Side-chain changes in a minibinder against an SCP2 domain

The starting design is a helical minibinder of 86 residues, modelled against a largely helical patch of an SCP2 domain-containing protein from saccharomyceta. Structures and outcomes alike are computed: a prediction, not an assay, decides each comparison.

Target sequence: MPLADNDFPASKIFDVIDQGLKADPALVKKTIKSTNALVVFKLVNASKKTEAWHLDLKKTGAVGKGDKEGADITLTLSDENFANLVSGKANAQKLFMSGKLKVKGNVMKAASIENVLKAAKAKL

Starting design: MKISEVMIKFFAENYAGEINEKYAKMSDEEFFKLFLRFKKDMKKELKKNGFKRKFTDLEWRNIFFALTAYLHDGEDYGFSEFNKNQ

The two are predicted to dock like this:
């Protein structure tokens, strides 16, 4: 089942990450080593609906829909700003400073996560 | 003095005011140049204080982000982890 949600257009990136990791076990190991974090993204769409996706870059390489207990970092932002972050049109730190990105947890994982998103986008 | 305390003190004294005052009007290019200046200055400060630890460019990006986040709301955001390997 696809992870993308039509109400959150930028969520298509989660299918790209999922497919890339499933196709390449060596990439899973490398990405886990470099990131070492259970990550949750909470996206808010134009209708003010909120949905979550999780990315286990700590143990399994699994990507799924929904919140996940025990996340090392949770990133909350609009679907539009998430698209801009993925495409490189926005910077996570500036989004945080302007109140457009809420971060809970270990910020030391943020640049690694941003790199994962950008690498997945490059494969689109 | 712990490496994290040196980083926080130096950042608060030399960078936090400028970032808080100007971030809304900085271009991405201006913000990146500020990061590069911060990295150069912090490397010098850590060396001055006897710390020999080297960080990757990725780690420096994370340090910069975490320092701004810490001074914004007072959360550790993972800083104390650096003290284990100073």
């Amino acid at each position: 089942m696809p992870l993308a949600d039509n109400d959150f257009p930028a969520s298509k990136i989660f299918d790209v990450i999922d497919q890339g990791l499933k196709a390449d076990p060596a990439l899973v190991k490398k990405t886990i080593k470099s990131t070492n974090a259970l990550v949750v993204f909470k996206l808010v769409n134009a209708s003010k609906k909120t949905e979550a996706w999780h990315l286990d870059l700590k143990k399994t390489g699994a990507v799924g829909k929904g919140d996940k207990e025990g996340a090392d970092i949770t990133l909350t932002l609009s679907d539009e700003n998430f698209a801009n972050l993925v495409s490189g049109k926005a910077n996570a730190q500036k989004l945080f400073m302007s109140g457009k990105l809420k971060v809970k947890g270990n910020v030391m994982k943020a640049a690694s996560i941003e790199n994962v998103l950008k690498a997945a986008k490059a494969k689109l | 003095m712990k490496i994290s305390e040196v980083m926080i003190k130096f950042f608060a004294e030399n960078y936090a005011g400028e970032i808080n005052e100007k971030y809304a009007k900085m271009s991405d290019e201006e913000f990146f140049k500020l990061f590069l200046r911060f990295k150069k200055d912090m490397k010098k400060e850590l060396k001055k204080n006897g710390f020999k630890r080297k960080f990757t460019d990725l780690e420096w990006r994370n340090i910069f982000f975490a320092l701004t986040a810490y001074l914004h709301d007072g959360e550790d955001y993972g800083f104390s982890e650096f003290n284990k390997n100073q």

The binder's third helix supplies most of the interface. Its Phe65 sits among target Ala92, Gln93, Phe96, Val107 and Ala110, while its Asn62 and Thr68 make hydrogen bonds nearby. Binder Tyr23 and Phe31 cover the region of target Lys94 and Met97, and binder Tyr77 and Phe82 reach target Val107 and Met108, respectively. Each mutant is made from, and compared with, the best design so far, called the parent sequence.

Applied to the starting design, p.Tyr23Pro/p.Phe65Asn/p.Thr68Ser is predicted to disfavor binding strongly. The mutant has no reliable placement on the target, so its contacts are unknown. Proline may disturb the first helix, and asparagine puts a small polar group where Phe65 meets a mostly hydrophobic surface, but the effects cannot be separated.

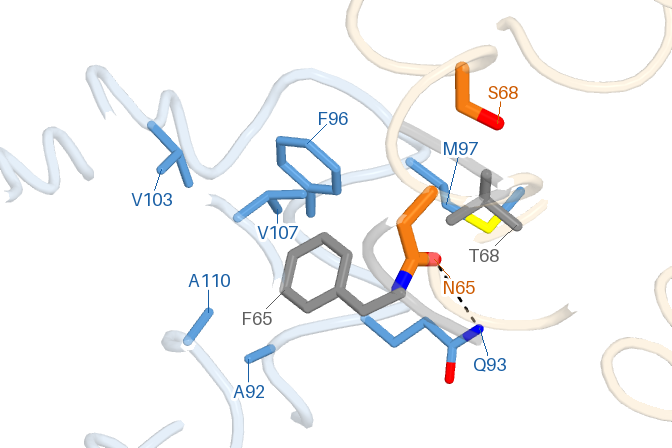
Close-up of p.Phe65Asn/p.Thr68Ser, with old side chains gray, new ones orange, and target residues, including Gln93, Phe96 and Val107, blue. Here and below, any dashes link polar atoms that lie close in one sampled model; the description keeps to bonds found in a majority of the models.

With p.Phe79Leu, predicted binding comes out stronger than for the parent sequence. In the fourth helix, Phe79 only grazes target Met108, whereas leucine rests against it, and binder Ala66 gains contact with target Val107. The smaller, branched side chain probably fits better beside the methionine. This mutation is carried forward.

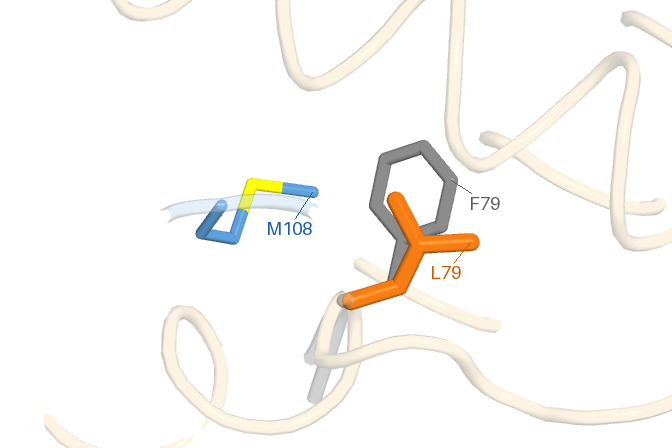
Close-up of p.Phe79Leu with target Met108.

Under p.Tyr23Val/p.Phe65Leu, the modelled affinity moves sharply downward. In the parent sequence, Tyr23 lies against target Met97 and Phe65 occupies the central site, but the mutant yields no dependable bound arrangement. Both replacements are hydrophobic, which suggests that size or shape also matters at one position or both.

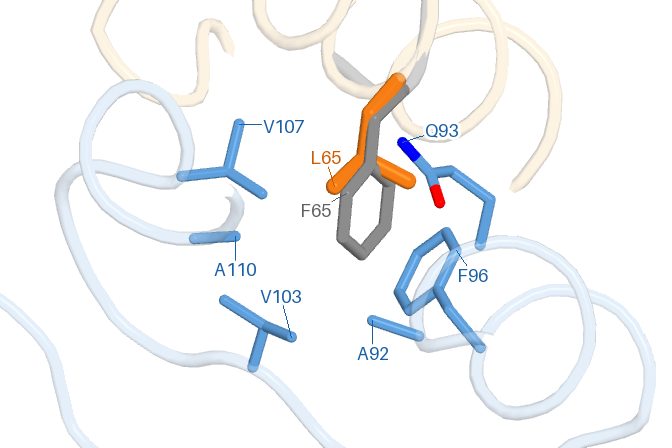
Close-up of p.Phe65Leu with target residues including Phe96, Val107 and Ala110.

In the parent sequence, p.Phe64Asn/p.Phe65His heavily disfavors predicted binding. It replaces neighboring phenyl rings in the third helix, both touching target Gln93, with more polar groups. Lost hydrophobic packing is a plausible cause, although the complex is too uncertain to show new contacts.

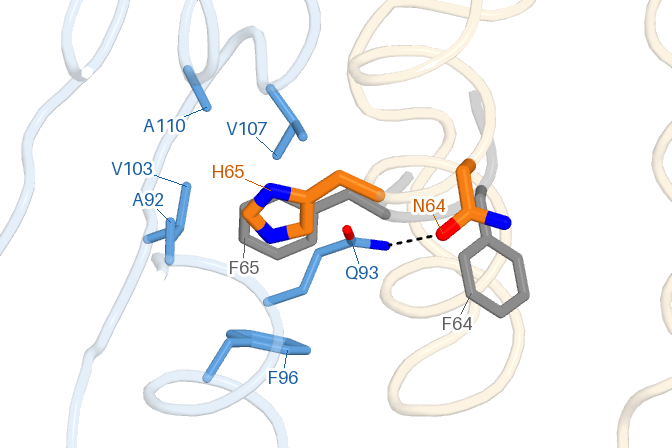
Close-up of p.Phe64Asn/p.Phe65His with target residues including Gln93, Phe96 and Val107.

With p.Leu79Ala, computed binding comes out much weaker. Leucine reaches target Met108, while alanine makes no consistent contact with the target. Taken with the phenylalanine result, this suggests that a medium-sized hydrophobic side chain suits the position and a methyl group is too short.

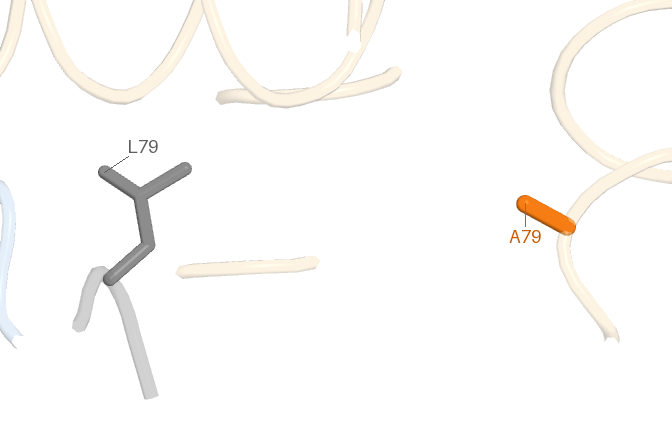
Close-up of p.Leu79Ala, with the old binder laid onto the new pose and no target residue near enough to draw.

Under p.Tyr23Met, the predicted affinity moves upward. Both residues lean from the first helix onto target Met97, so the contacts do not explain the gain, though flexible methionine may settle there more easily. The mutation joins the parent sequence.

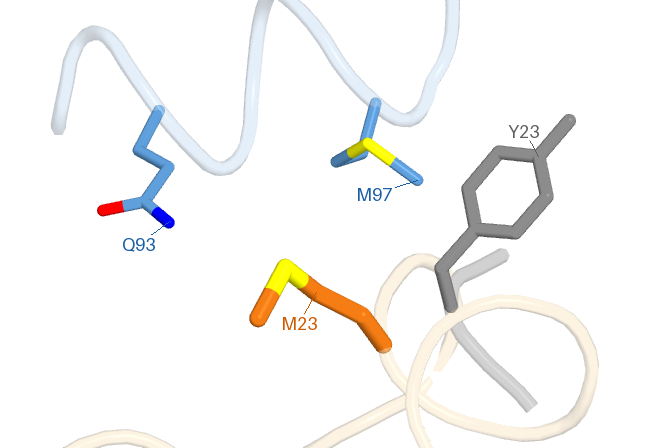
Close-up of p.Tyr23Met with target Gln93 and Met97.

Applied to this new parent sequence, p.Phe31Asp disfavors modelled binding. The ring in the second helix covers target Gln93 and Lys94, whereas aspartate merely brushes target Asn91. In this background, the mutation seems to surrender packing without a compensating interaction.

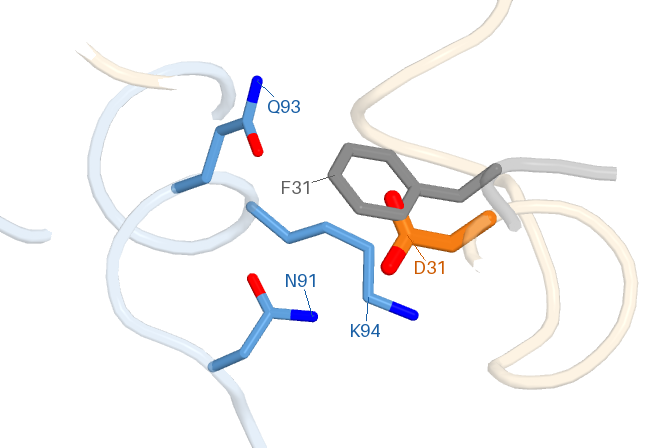
Close-up of p.Phe31Asp with target Asn91, Gln93 and Lys94.

With p.Asp73Leu, binding is predicted to be far weaker. Late in the third helix, leucine turns a marginal contact with target Phe96 into close packing, but binder Tyr77 loses target Val103. The added hydrophobic contact may come at the cost of disturbing the adjacent binder loop.

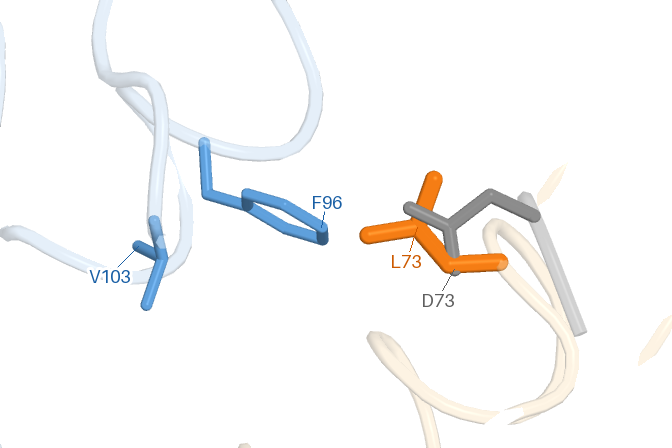
Close-up of p.Asp73Leu with target Phe96 and Val103.

Under p.Asn62His, the computed affinity falls steeply. Asn62 hydrogen-bonds to the backbone of target Met108 and Ala111, and the histidine mutant cannot be placed with confidence. Because the third helix approaches the target backbone closely here, the bulkier ring may simply lack room.

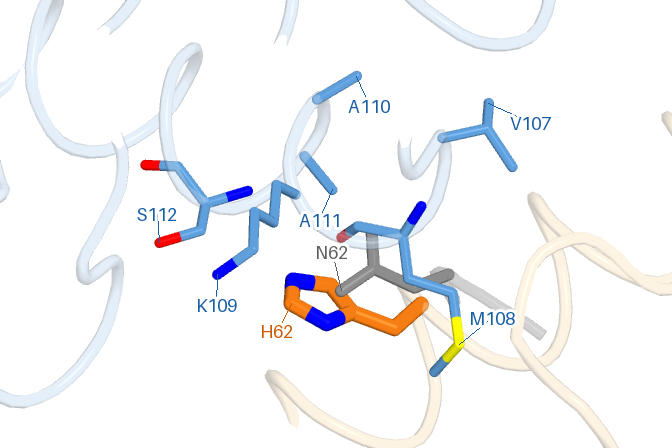
Close-up of p.Asn62His with target residues Val107 through Ser112.

Applied to the parent sequence, p.Ser27Glu/p.Ala69Met/p.Gly78Leu is expected to disfavor binding greatly. Loop position 27 stays at the fringe of target Lys94. Met69 extends beyond alanine's contact with target Phe96 to Val103 and Val107, and Leu78, in a loop, meets target Asn106. However, binder Ala66 loses target Val107, and binder Tyr77 loses both target Val103 and its backbone hydrogen bond to Val107. The extra bulk appears to displace existing contacts, though no single mutation can be blamed.

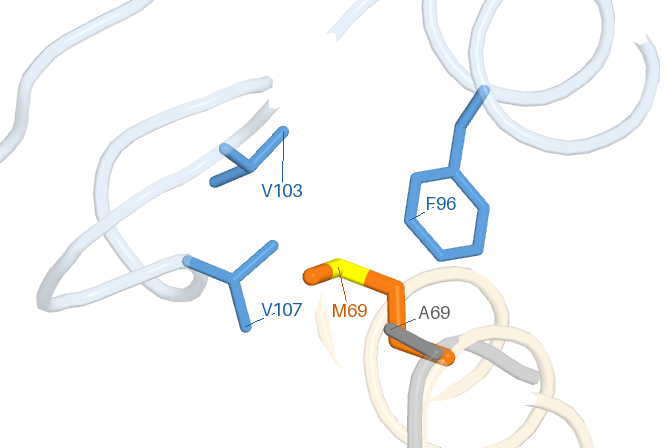
Close-up of p.Ala69Met with target Phe96, Val103 and Val107.

With p.Tyr77Gln, modelled binding comes out weaker. Glutamine keeps this loop's contacts with target Val107 and adds a backbone hydrogen bond to target Met108, but no longer touches target Val103. Binder Leu58 and Arg61 also gain contacts. The aromatic ring's packing is apparently worth more than these additions.

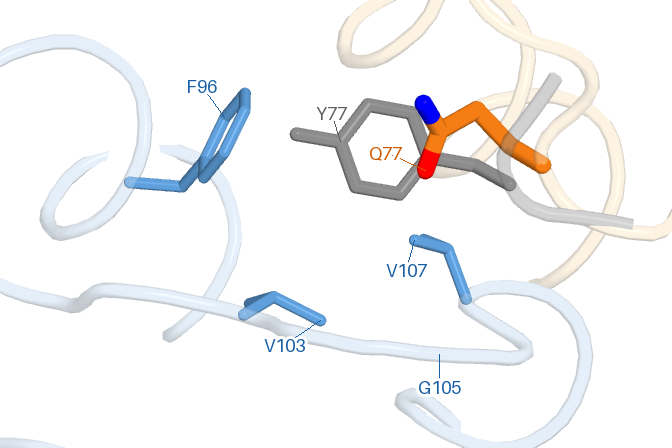
Close-up of p.Tyr77Gln with target Phe96, Val103, Gly105 and Val107.

Under p.His72Lys/p.Phe82Leu, the predicted affinity rises. Lys72, in the third helix, preserves the contact with target Phe96 and adds a hydrogen bond to the backbone of target Met97, as suits a long hydrocarbon chain ending in an amine. Leu82 stays against target Met108, which gains binder Ile63 as a neighbor and loses Leu79. Binder Asn62 also gains a hydrogen bond to the backbone of target Ala110. The credit cannot be divided, and both mutations are carried forward.

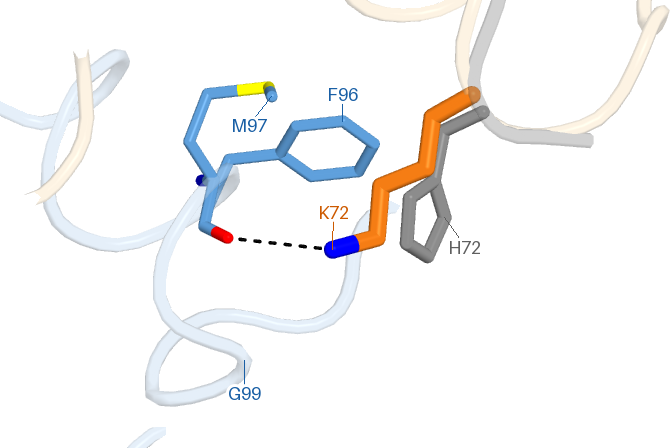
Close-up of p.His72Lys with target Phe96, Met97 and Gly99.

Applied to the updated parent sequence, p.Met23Tyr/p.Asn62Gly/p.Thr68Ser is predicted to be roughly binding-neutral. Tyrosine adds a hydrogen bond to target Gln93 and contact with target Lys94. Glycine gives up the hydrogen bonds of Asn62, and serine still bonds to target Gln93 but lacks threonine's packing against Gln93 and Met97. Gains and losses may cancel, and the parent sequence stands.

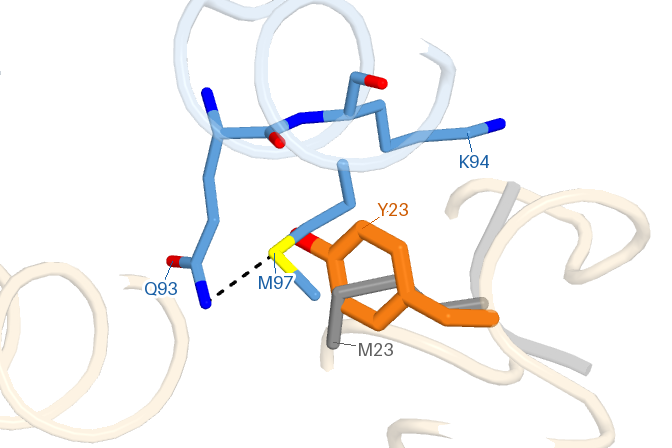
Close-up of p.Met23Tyr with target Gln93, Lys94 and Met97.

With p.Asn20Val/p.Arg61Thr/p.Phe65Met, computed binding comes out far weaker. Position 20, in the first helix, loses its faint contact with target Met97. Thr61 lacks arginine's packing against target Ala111 and its salt bridge to target Glu114. Met65 retains target Gln93, Phe96 and Val107 but misses Ala92 and Ala110, so incomplete filling of the central site may contribute.

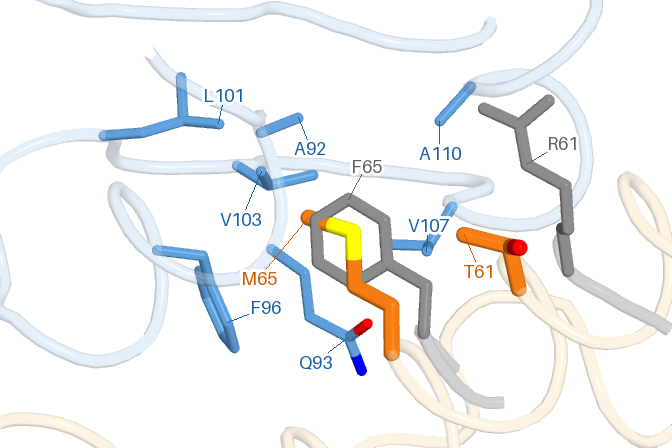
Close-up of p.Arg61Thr/p.Phe65Met with target residues including Ala92, Gln93, Phe96 and Ala110.

Under p.Leu58His/p.Phe65Tyr/p.Ala69Leu, the expected affinity drops markedly. His58 touches target Ala111 as leucine does, and Leu69 reaches further, to target Val103 and Val107. Tyr65, however, loses target Ala92, Phe96 and Ala110. Its hydroxyl may be hard to bury, or the larger residue at 69 may shift the helix.

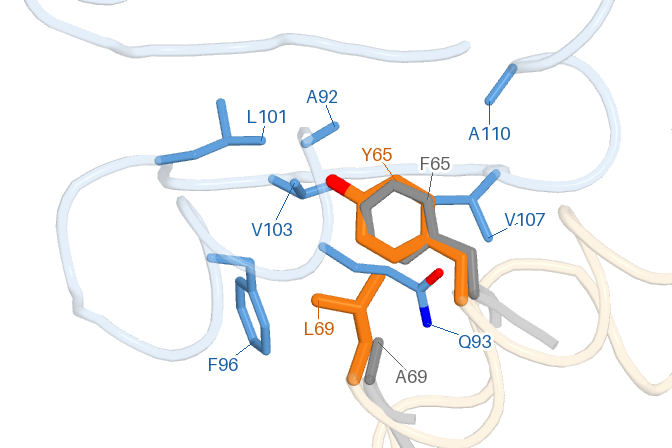
Close-up of p.Phe65Tyr/p.Ala69Leu with target residues including Phe96, Val103 and Val107.

Applied to the parent sequence, p.Met23Tyr/p.Phe31Asp/p.Asn62Gly favors predicted binding. Tyr23 again adds a hydrogen bond to target Gln93 and packing against target Lys94, while Asp31 trades the ring's packing for a salt bridge with that lysine. Gly62 forfeits asparagine's hydrogen bonds, but binder Ala66 now meets target Met108 and binder Arg61 bonds to target Gln93. Since Asp31 alone is unfavorable in an earlier parent sequence, its value seems to depend on surroundings that let the opposite charges pair. All three mutations are kept.

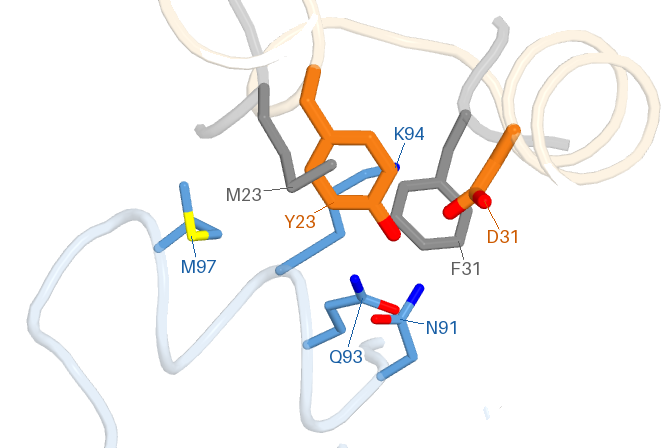
Close-up of p.Met23Tyr/p.Phe31Asp with target Asn91, Gln93, Lys94 and Met97.

With p.Asp28Asn, modelled binding comes out about equal to that of the parent sequence. Either side chain, in the second helix, only skims target Asn91, so the charge here seems to matter little in this background. The mutation is not retained.

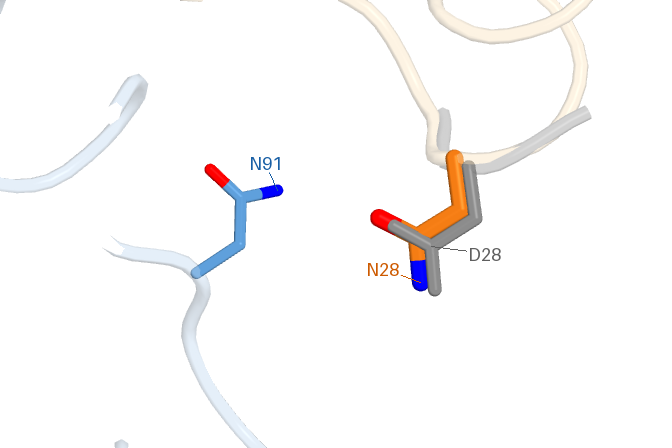
Close-up of p.Asp28Asn with target Asn91.

Under p.Ala24Ser, the predicted affinity hardly moves. From the first helix, alanine and serine both make only glancing contact with target Lys94, and the added hydroxyl apparently finds no useful partner. The parent sequence is unchanged.

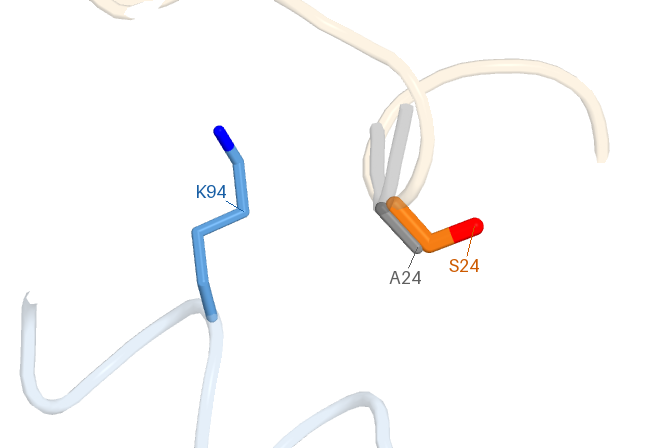
Close-up of p.Ala24Ser with target Lys94.

The best design overall carries p.Phe31Asp/p.Asn62Gly/p.His72Lys/p.Phe79Leu/p.Phe82Leu, with position 23 back at its original tyrosine. It is predicted to bind far better than the starting design, and its interface is modelled with confidence.

Final design: MKISEVMIKFFAENYAGEINEKYAKMSDEEDFKLFLRFKKDMKKELKKNGFKRKFTDLEWRGIFFALTAYLKDGEDYGLSELNKNQ

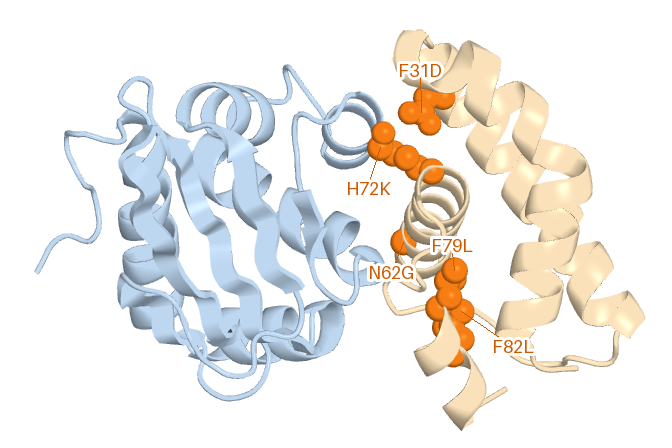
The whole final complex, with the target pale blue, the binder pale orange, and side chains that differ from the start as orange spheres.

Against this target, the predictions favor a phenylalanine at binder position 65, seated among target Ala92, Gln93, Phe96, Val107 and Ala110. Every mutant replacing it fares far worse, although each also carries other mutations. Around it, they favor an aromatic Tyr77 that reaches target Val103 and bonds through its backbone to Val107, and leucine over phenylalanine or alanine at 79. Lys72 beside target Phe96 and Met97 and Leu82 beside target Met108 are favored as a pair.

At the polar edge, the best model supplies target Gln93 with hydrogen bonds from binder Tyr23, Arg61 and Thr68. Position 23 accepts methionine or tyrosine against target Met97, and Asp31 is favored opposite target Lys94 when accompanied by Tyr23 and Gly62. The predictions argue against histidine at 62, where the smaller asparagine and glycine are accommodated, and against leucine at 73. Less directly, they also discourage added bulk at 69 and 78, where new contacts come with the loss of established ones.